Nanobody mutations against a Phenylobacterium glycosyltransferase

The starting design is a nanobody (VHH) aimed at a cell wall biosynthesis glycosyltransferase from an unclassified Phenylobacterium, possibly just one domain of that enzyme. All structures and binding effects here come from computation, not measurement.

Target: MISVVIPAAQAVRDLAGLLPALVPAVVSGLVREAILVDPAPDGAMLAICEDSGAGLASDLASALERARGELILALPPALRLRPGWEESLRRHLESGGGPALVCAAPPSLIERLTGPRLAGVLLPADRARERKPADLAGLRRRLGRAALLT

Starting design: QVQLVESGGGLVQAGDSLRLSCAASGRTSDIYTMAWFRQAPGKEREFVAAIRWDSGRTYYADSVRGRFTISKDNAKNTVNLRMNSLKSEDTAIYYCAASDVSFSVLRFLPRIYRYWGQGTQVTVSS

Predicted starting complex, target first:
Amino acid sequence: MISVVIPAAQAVRDLAGLLPALVPAVVSGLVREAILVDPAPDGAMLAICEDSGAGLASDLASALERARGELILALPPALRLRPGWEESLRRHLESGGGPALVCAAPPSLIERLTGPRLAGVLLPADRARERKPADLAGLRRRLGRAALLT
Amino acid sequence: QVQLVESGGGLVQAGDSLRLSCAASGRTSDIYTMAWFRQAPGKEREFVAAIRWDSGRTYYADSVRGRFTISKDNAKNTVNLRMNSLKSEDTAIYYCAASDVSFSVLRFLPRIYRYWGQGTQVTVSS
């Protein structure tokens, strides 16, 4: 099962567009938890955690250490997941697929060269914990060449 | 794996009280939420009450709010359901359930609960 990790500092407004998109993945048994990363959460962030049941960690490394899933899906809060994203992810995992980027839409020609601007990072939890990553960009750079899922 | 065992069901009269217990064993550190569901003959399984394992926060279906109380005993890894002012409509098989999913907003959906007890019958006669 997957633990979703979201760098959410100063991104409370973006969470309303992201957290509901996880519901189909939770219901289908792909995702077991979400952990929000915010070193200085305000009342709105705390309310979101209480209402949704999402965890809260002060930094990415701490979130990864407490994550209980065998896989990590790290999501930028501004990513807008399309309906069916969870089924694409399920098919990837069922085919024995490795680390991947989860994208909102099929990549453009430019994005095929530069990589998508916003993407989720899927990898094994033990690999994610290595070197105590500071941010999502650092975690993404560790993938190198990876499958693109839409 | 987590194993759940219910106890405390039985036959009672309307207005009576009854206490159900659910003992959890195995890999219980994975549990976020414990819940009670019930299923009357010919009906779908419905949510009764839930408790968050970490915070102790409780949730109730509207039909039981004010009459039923869910609680936990961390030392024994048990969850209890105290049922007061029982009605004939409360007659059902009561199931203990546990979820390793942290999304408490989905607590009313049986699908998020990976672990289930075998159920205990509660019969309320008028």

Numbering runs sequentially along each chain rather than following an antibody scheme. Residues belong to the binder unless marked as the target's.

CDR3 supplies most of the contacts. Ser102 and Ser104 pair their backbones with target Arg32 and Ser52, and between them Phe103 lies against target Val26 and Val31 through Ala34. Leu106 and Arg111 rest on the target helix carrying Val23, Val26 and Val27. Tyr32 in CDR1 hydrogen-bonds to target Glu33 and Arg68, while Arg57 in CDR2 forms a salt bridge with target Glu50.

Step 1. With valine 105 to asparagine and arginine 111 to lysine, predicted recognition of the target is greatly improved over the start. Asn105 sits against target Ser52 as valine did, and Lys111 stays on target Val27 but loses arginine's hydrogen bond to its backbone. A polar amide may suit a neighboring serine, though the contacts don't explain so large a gain. Both mutations carry forward.

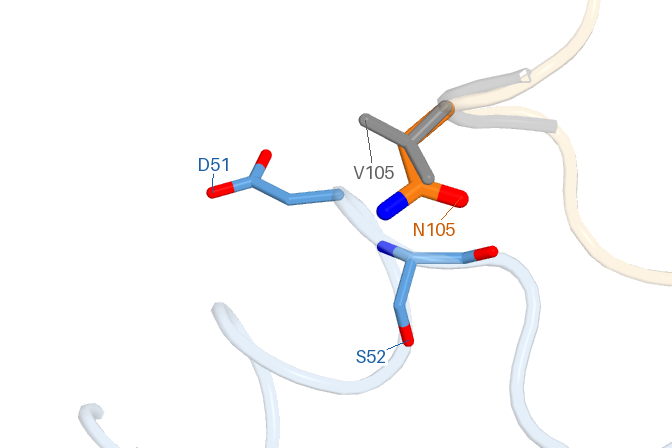
Valine 105 to asparagine near target Asp51 and Ser52, with the old side chain gray, the new one orange and target residues blue. The close-ups each come from a single predicted structure, whose polar contacts are dashed; only those that persist from model to model count as bonds in the text.

Step 2. Put simply, leucine 109 to proline is expected to make this binder stick far less tightly than the best design so far. Leu109 only grazes target Val27, yet the variant has no reliable placement on the target. Proline restricts the backbone, so it probably distorts CDR3.

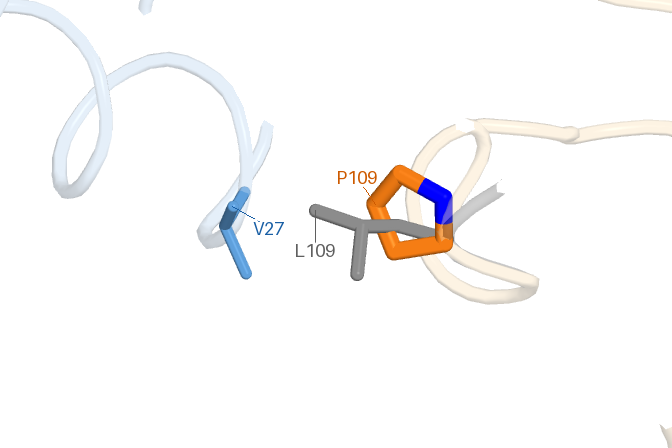
Leucine 109 to proline near target Val27, overlaid on the earlier design's pose.

Step 3. The verdict on serine 102 to aspartate with phenylalanine 103 to valine is sharply reduced predicted binding. No convincing complex emerges. Valine probably cannot fill the space the ring occupies beside target Val26, and aspartate would bring negative charge near target Glu33. Either could be responsible.

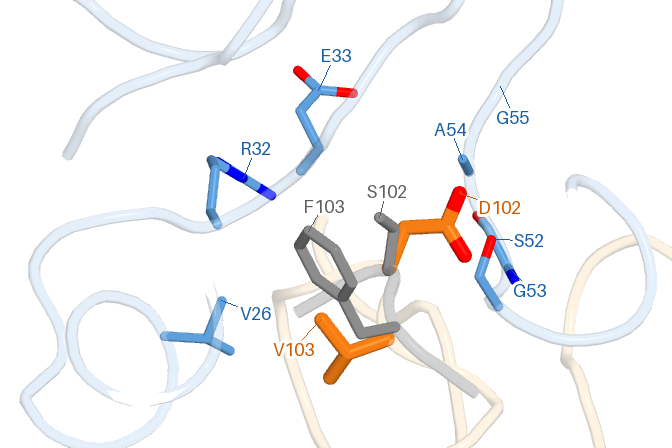
Serine 102 to aspartate and phenylalanine 103 to valine, overlaid on the earlier pose with target Val26, Arg32 and Glu33.

Step 4. For tyrosine 32 to leucine plus arginine 114 to tyrosine, the modelled interface binds worse. Leu32 cannot make tyrosine's hydrogen bond to target Glu33 and hardly reaches target Arg68, which the ring lay against. Tyr114 settles on target Arg32, where Asp100 also gains a salt bridge, but these additions apparently fall short of compensating.

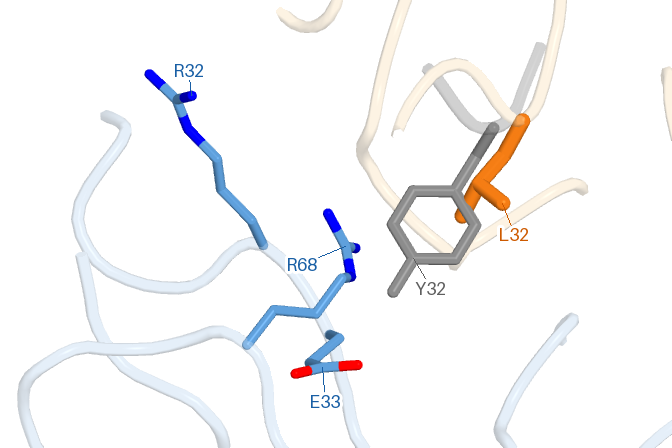
Tyrosine 32 to leucine beside target Arg32, Glu33 and Arg68.

Step 5. In the serine 102 to glycine variant, predicted recognition is poorer than in the best design so far. Backbone pairing with target Arg32 survives, but the contact with target Glu33 goes, as does Ser104's hydrogen bond to target Gly53. A side chain here likely both fills space and steadies the loop.

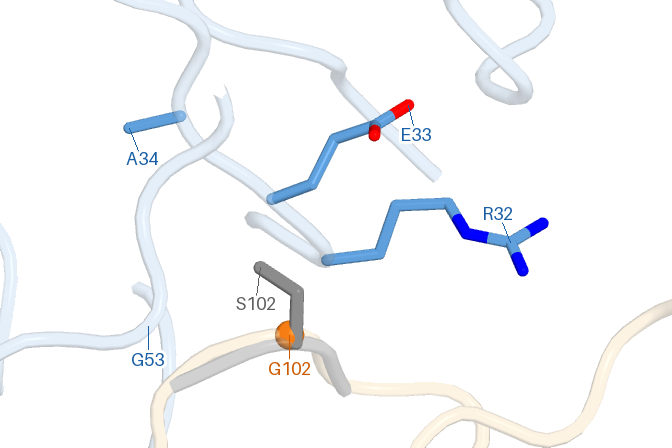
Serine 102 to glycine among target Arg32, Glu33, Ala34 and Gly53.

Step 6. Changing arginine 52 to tyrosine should, by prediction, make the binder hold on much less tightly. This CDR2 arginine only brushes target Gly53, so its contacts don't explain why the variant finds no dependable pose. Its flexibility, or its charge near target Glu50, may matter.

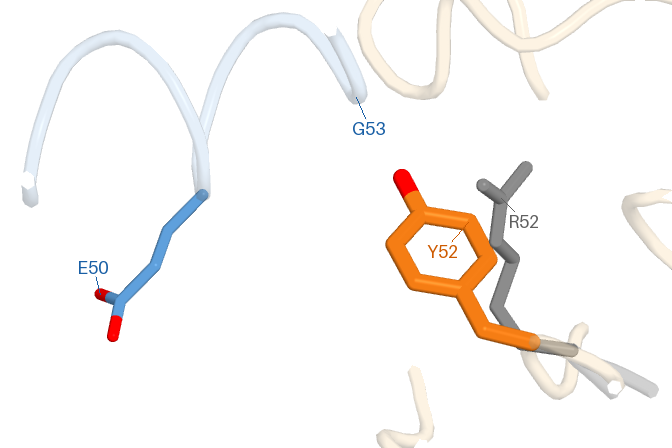
Arginine 52 to tyrosine near target Glu50 and Gly53.

Step 7. For arginine 57 to lysine, valine 101 to methionine, serine 102 to leucine and leucine 106 to aspartate together, the computed verdict is greatly reduced binding. The binder can no longer be placed with confidence. Aspartate is a natural suspect, since it puts charge where leucine covers target Val23 and Val26. However, the salt bridge to target Glu50 and the fit around target Arg32 could suffer too.

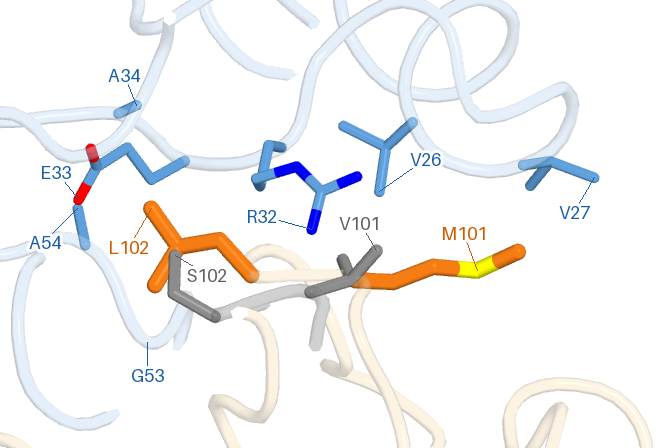
Serine 102 to leucine and valine 101 to methionine with target Val26, Arg32 and Glu33.

Step 8. With serine 104 to isoleucine, the interface is predicted to bind better. The backbone still pairs with target Ser52, while the side chain trades a hydrogen bond to target Gly53 for packing against it. Glycine leaves the target's backbone exposed, and isoleucine's branched, nonpolar shape seems to fit that surface. Ile104 carries forward.

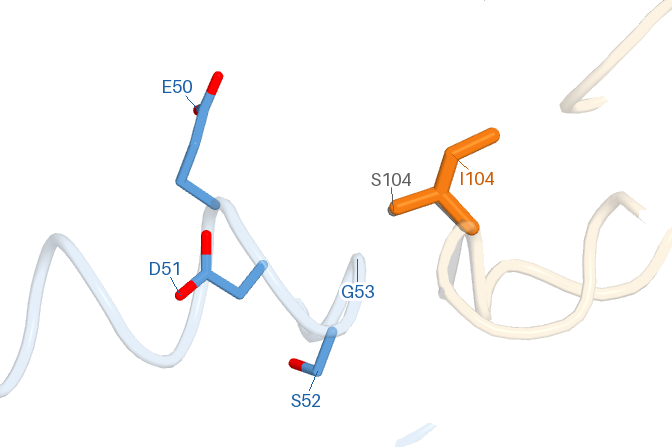
Serine 104 to isoleucine beside target Ser52 and Gly53.

Step 9. In the variant with isoleucine 31 to leucine and leucine 109 to isoleucine, computed recognition improves on the best design so far. Before and after, position 31 just skims target Arg68 and position 109 target Val27, so the contacts offer no explanation. Both mutations are kept.

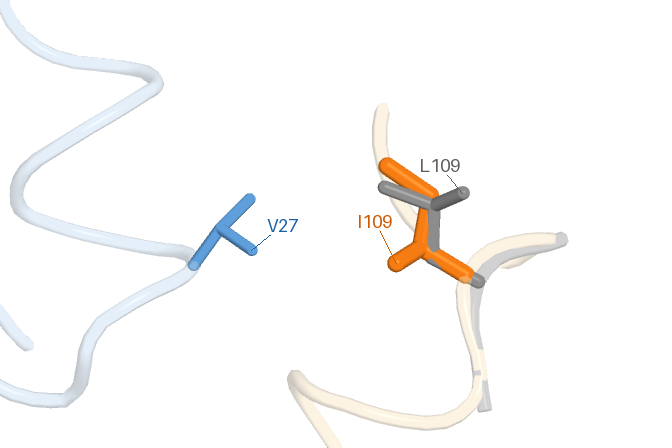
Leucine 109 to isoleucine near target Val27.

Step 10. Serine 102 to asparagine with isoleucine 104 to leucine is expected to leave the binder sticking about as before. Asn102 retains serine's contacts and adds hydrogen bonds to the backbone of target Ala34 and Gly53. Leu104 touches the same residues as isoleucine, while Tyr32 loses a hydrogen bond to target Arg68 and Asn105 slips off target Ser52. Gains and losses may cancel, and neither mutation is kept.

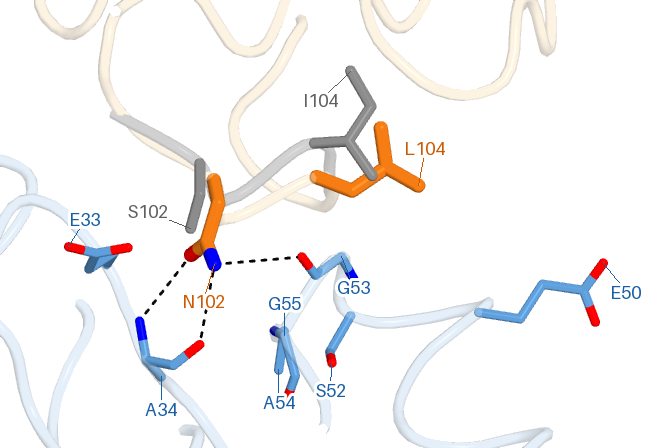
Serine 102 to asparagine and isoleucine 104 to leucine with target Ala34, Ser52 and Gly53.

Step 11. The verdict on isoleucine 109 to serine, leucine 31 to phenylalanine, asparagine 105 to aspartate and leucine 106 to tyrosine is much weaker predicted binding. There is no trustworthy pose to inspect. Tyrosine may be too bulky for leucine's place on target Val23 and Val26, but the other mutations could equally be the cause.

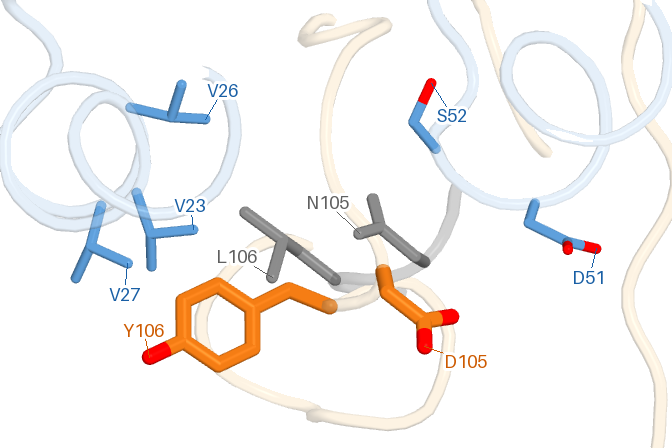
Asparagine 105 to aspartate and leucine 106 to tyrosine near target Val23, Val26 and Ser52.

Step 12. For phenylalanine 103 to tyrosine, the modelled interface binds far worse. The ring keeps target Val26 and Ala34 and reaches target Leu22, but loses target Val31, Arg32 and Glu33. The only chemical difference is a hydroxyl, which this largely hydrophobic pocket apparently accommodates poorly.

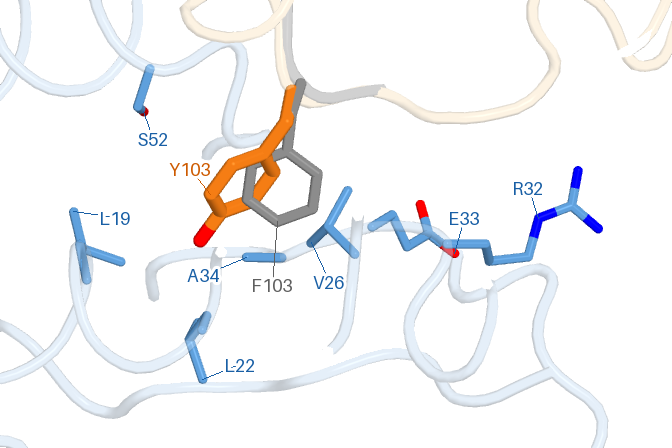
Phenylalanine 103 to tyrosine among target Leu22, Val26 and Ala34.

Step 13. With isoleucine 104 to threonine and asparagine 105 to glutamine, predicted recognition falls far below the best design so far. Thr104 hydrogen-bonds to target Gly53 as serine once did, giving up isoleucine's packing. Gln105 stays on target Ser52, while Lys111 leaves target Val27. The lost packing fits step 8, although glutamine may contribute.

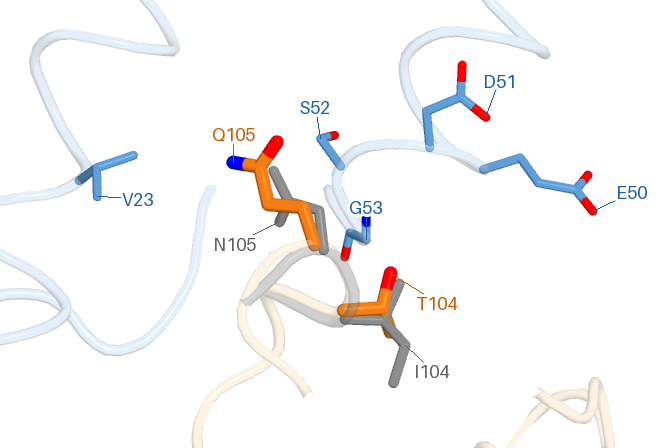
Isoleucine 104 to threonine and asparagine 105 to glutamine beside target Ser52 and Gly53.

Step 14. Put simply, serine 102 to lysine with phenylalanine 103 to histidine makes the binder stick far less tightly in the model. Its position on the target becomes uncertain. Lysine may be too long for serine's spot by target Glu33, and histidine too polar for the pocket by target Val26.

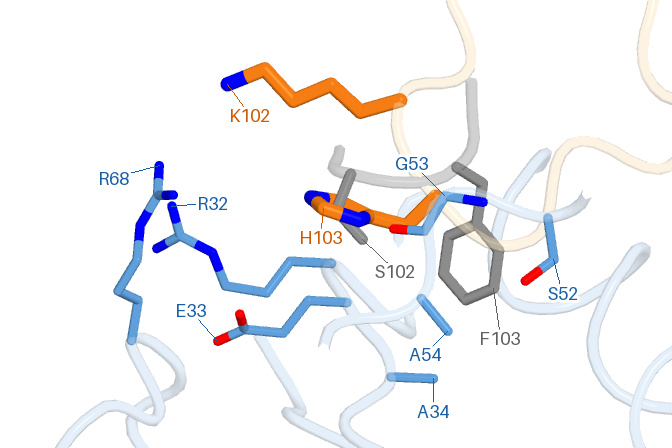
Serine 102 to lysine and phenylalanine 103 to histidine near target Arg32, Glu33 and Ala34.

Step 15. The computed verdict on serine 102 to isoleucine with phenylalanine 103 to tyrosine is severely reduced binding. Tyr103 alone is costly but still yields a defined complex, whereas this pair does not. That hints that isoleucine also fits poorly among the target backbone groups around position 102.

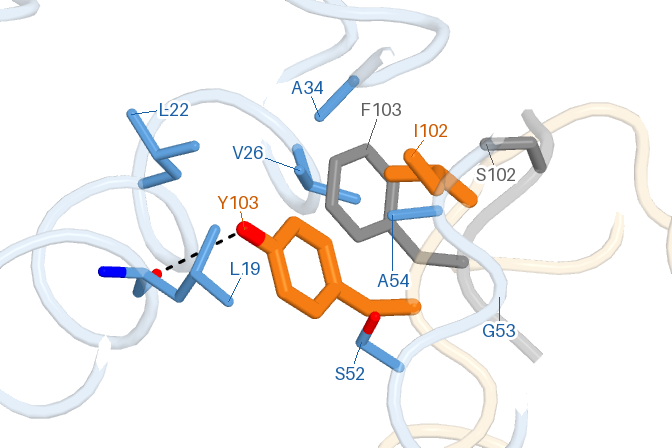
Serine 102 to isoleucine and phenylalanine 103 to tyrosine with target Val26, Ala34 and Gly53.

Step 16. For isoleucine 104 to leucine alone, the interface is predicted to bind far worse. Leu104 keeps the backbone pairing and touches target Gly53, but no longer packs against target Ser52, and neither does Asn105. Isoleucine's shape therefore seems to matter beyond its hydrophobicity. Since the same mutation costs little in step 10, Asn102 probably compensates there.

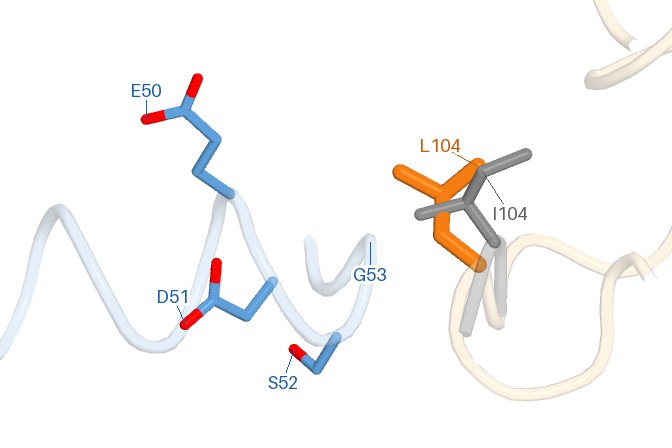
Isoleucine 104 to leucine beside target Ser52 and Gly53.

Step 17. In the variant combining aspartate 100 to leucine, serine 102 to asparagine, asparagine 105 to glutamate and lysine 111 to arginine, predicted recognition improves on the best design so far. Leu100 preserves the backbone hydrogen bond to target Arg32 and adds hydrophobic contact with target Met1. Asn102 again links target Ala34 and Gly53, while Glu105 and Arg111 stay on target Ser52 and Val27, respectively. The new contacts plausibly help, but credit can't be divided. All four mutations are kept.

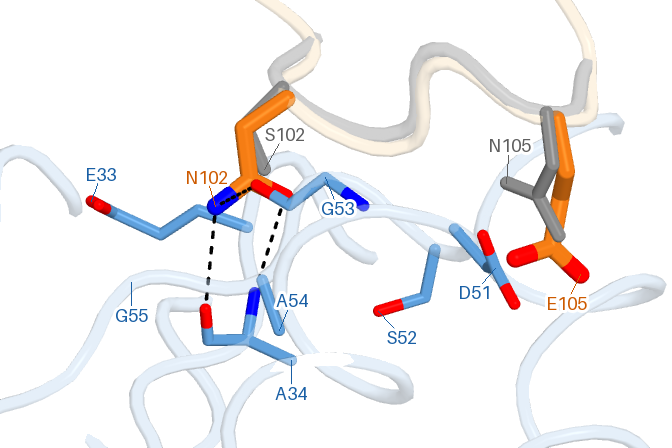
Serine 102 to asparagine and asparagine 105 to glutamate with target Ala34, Ser52 and Gly53.

Step 17 gives the best design overall, with a confidently modelled interface and far better predicted binding than the start. It differs from the start at Leu31, Leu100, Asn102, Ile104, Glu105 and Ile109.

Final design: QVQLVESGGGLVQAGDSLRLSCAASGRTSDLYTMAWFRQAPGKEREFVAAIRWDSGRTYYADSVRGRFTISKDNAKNTVNLRMNSLKSEDTAIYYCAASLVNFIELRFIPRIYRYWGQGTQVTVSS

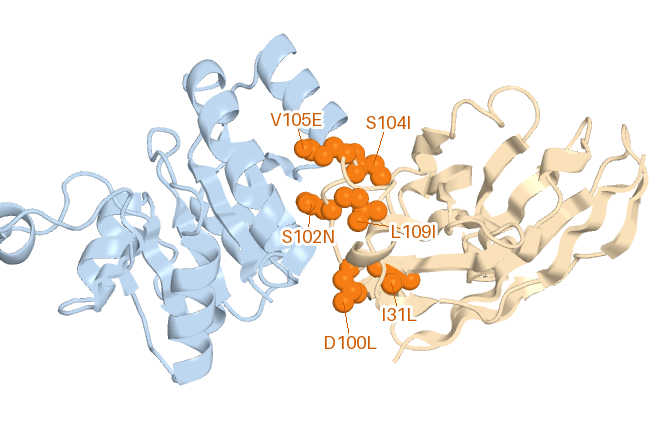
The whole final complex, with the target pale blue, the binder pale orange and side chains that differ from the start as orange spheres.

For this target, the predictions favor a CDR3 that pairs its backbone with target Arg32 and Ser52 and sets Phe103 into the pocket by target Leu22, Val26 and Ala34. They favor a compact, neutral hydrogen-bonding residue at 102, probably asparagine, and specifically isoleucine at 104. The best design also has hydrophobic Leu100, Val101 and Leu106 on target Met1 and the valine-rich helix, with Tyr32, Arg52 and Arg57 supplying polar contacts, though most of these are never tested alone. Avoid tyrosine at 103 or 52, glycine at 102, leucine at 104 and proline at 109. Bulky or charged residues at 102 and replacements for Leu106 also look risky, though that evidence comes only from combined mutations.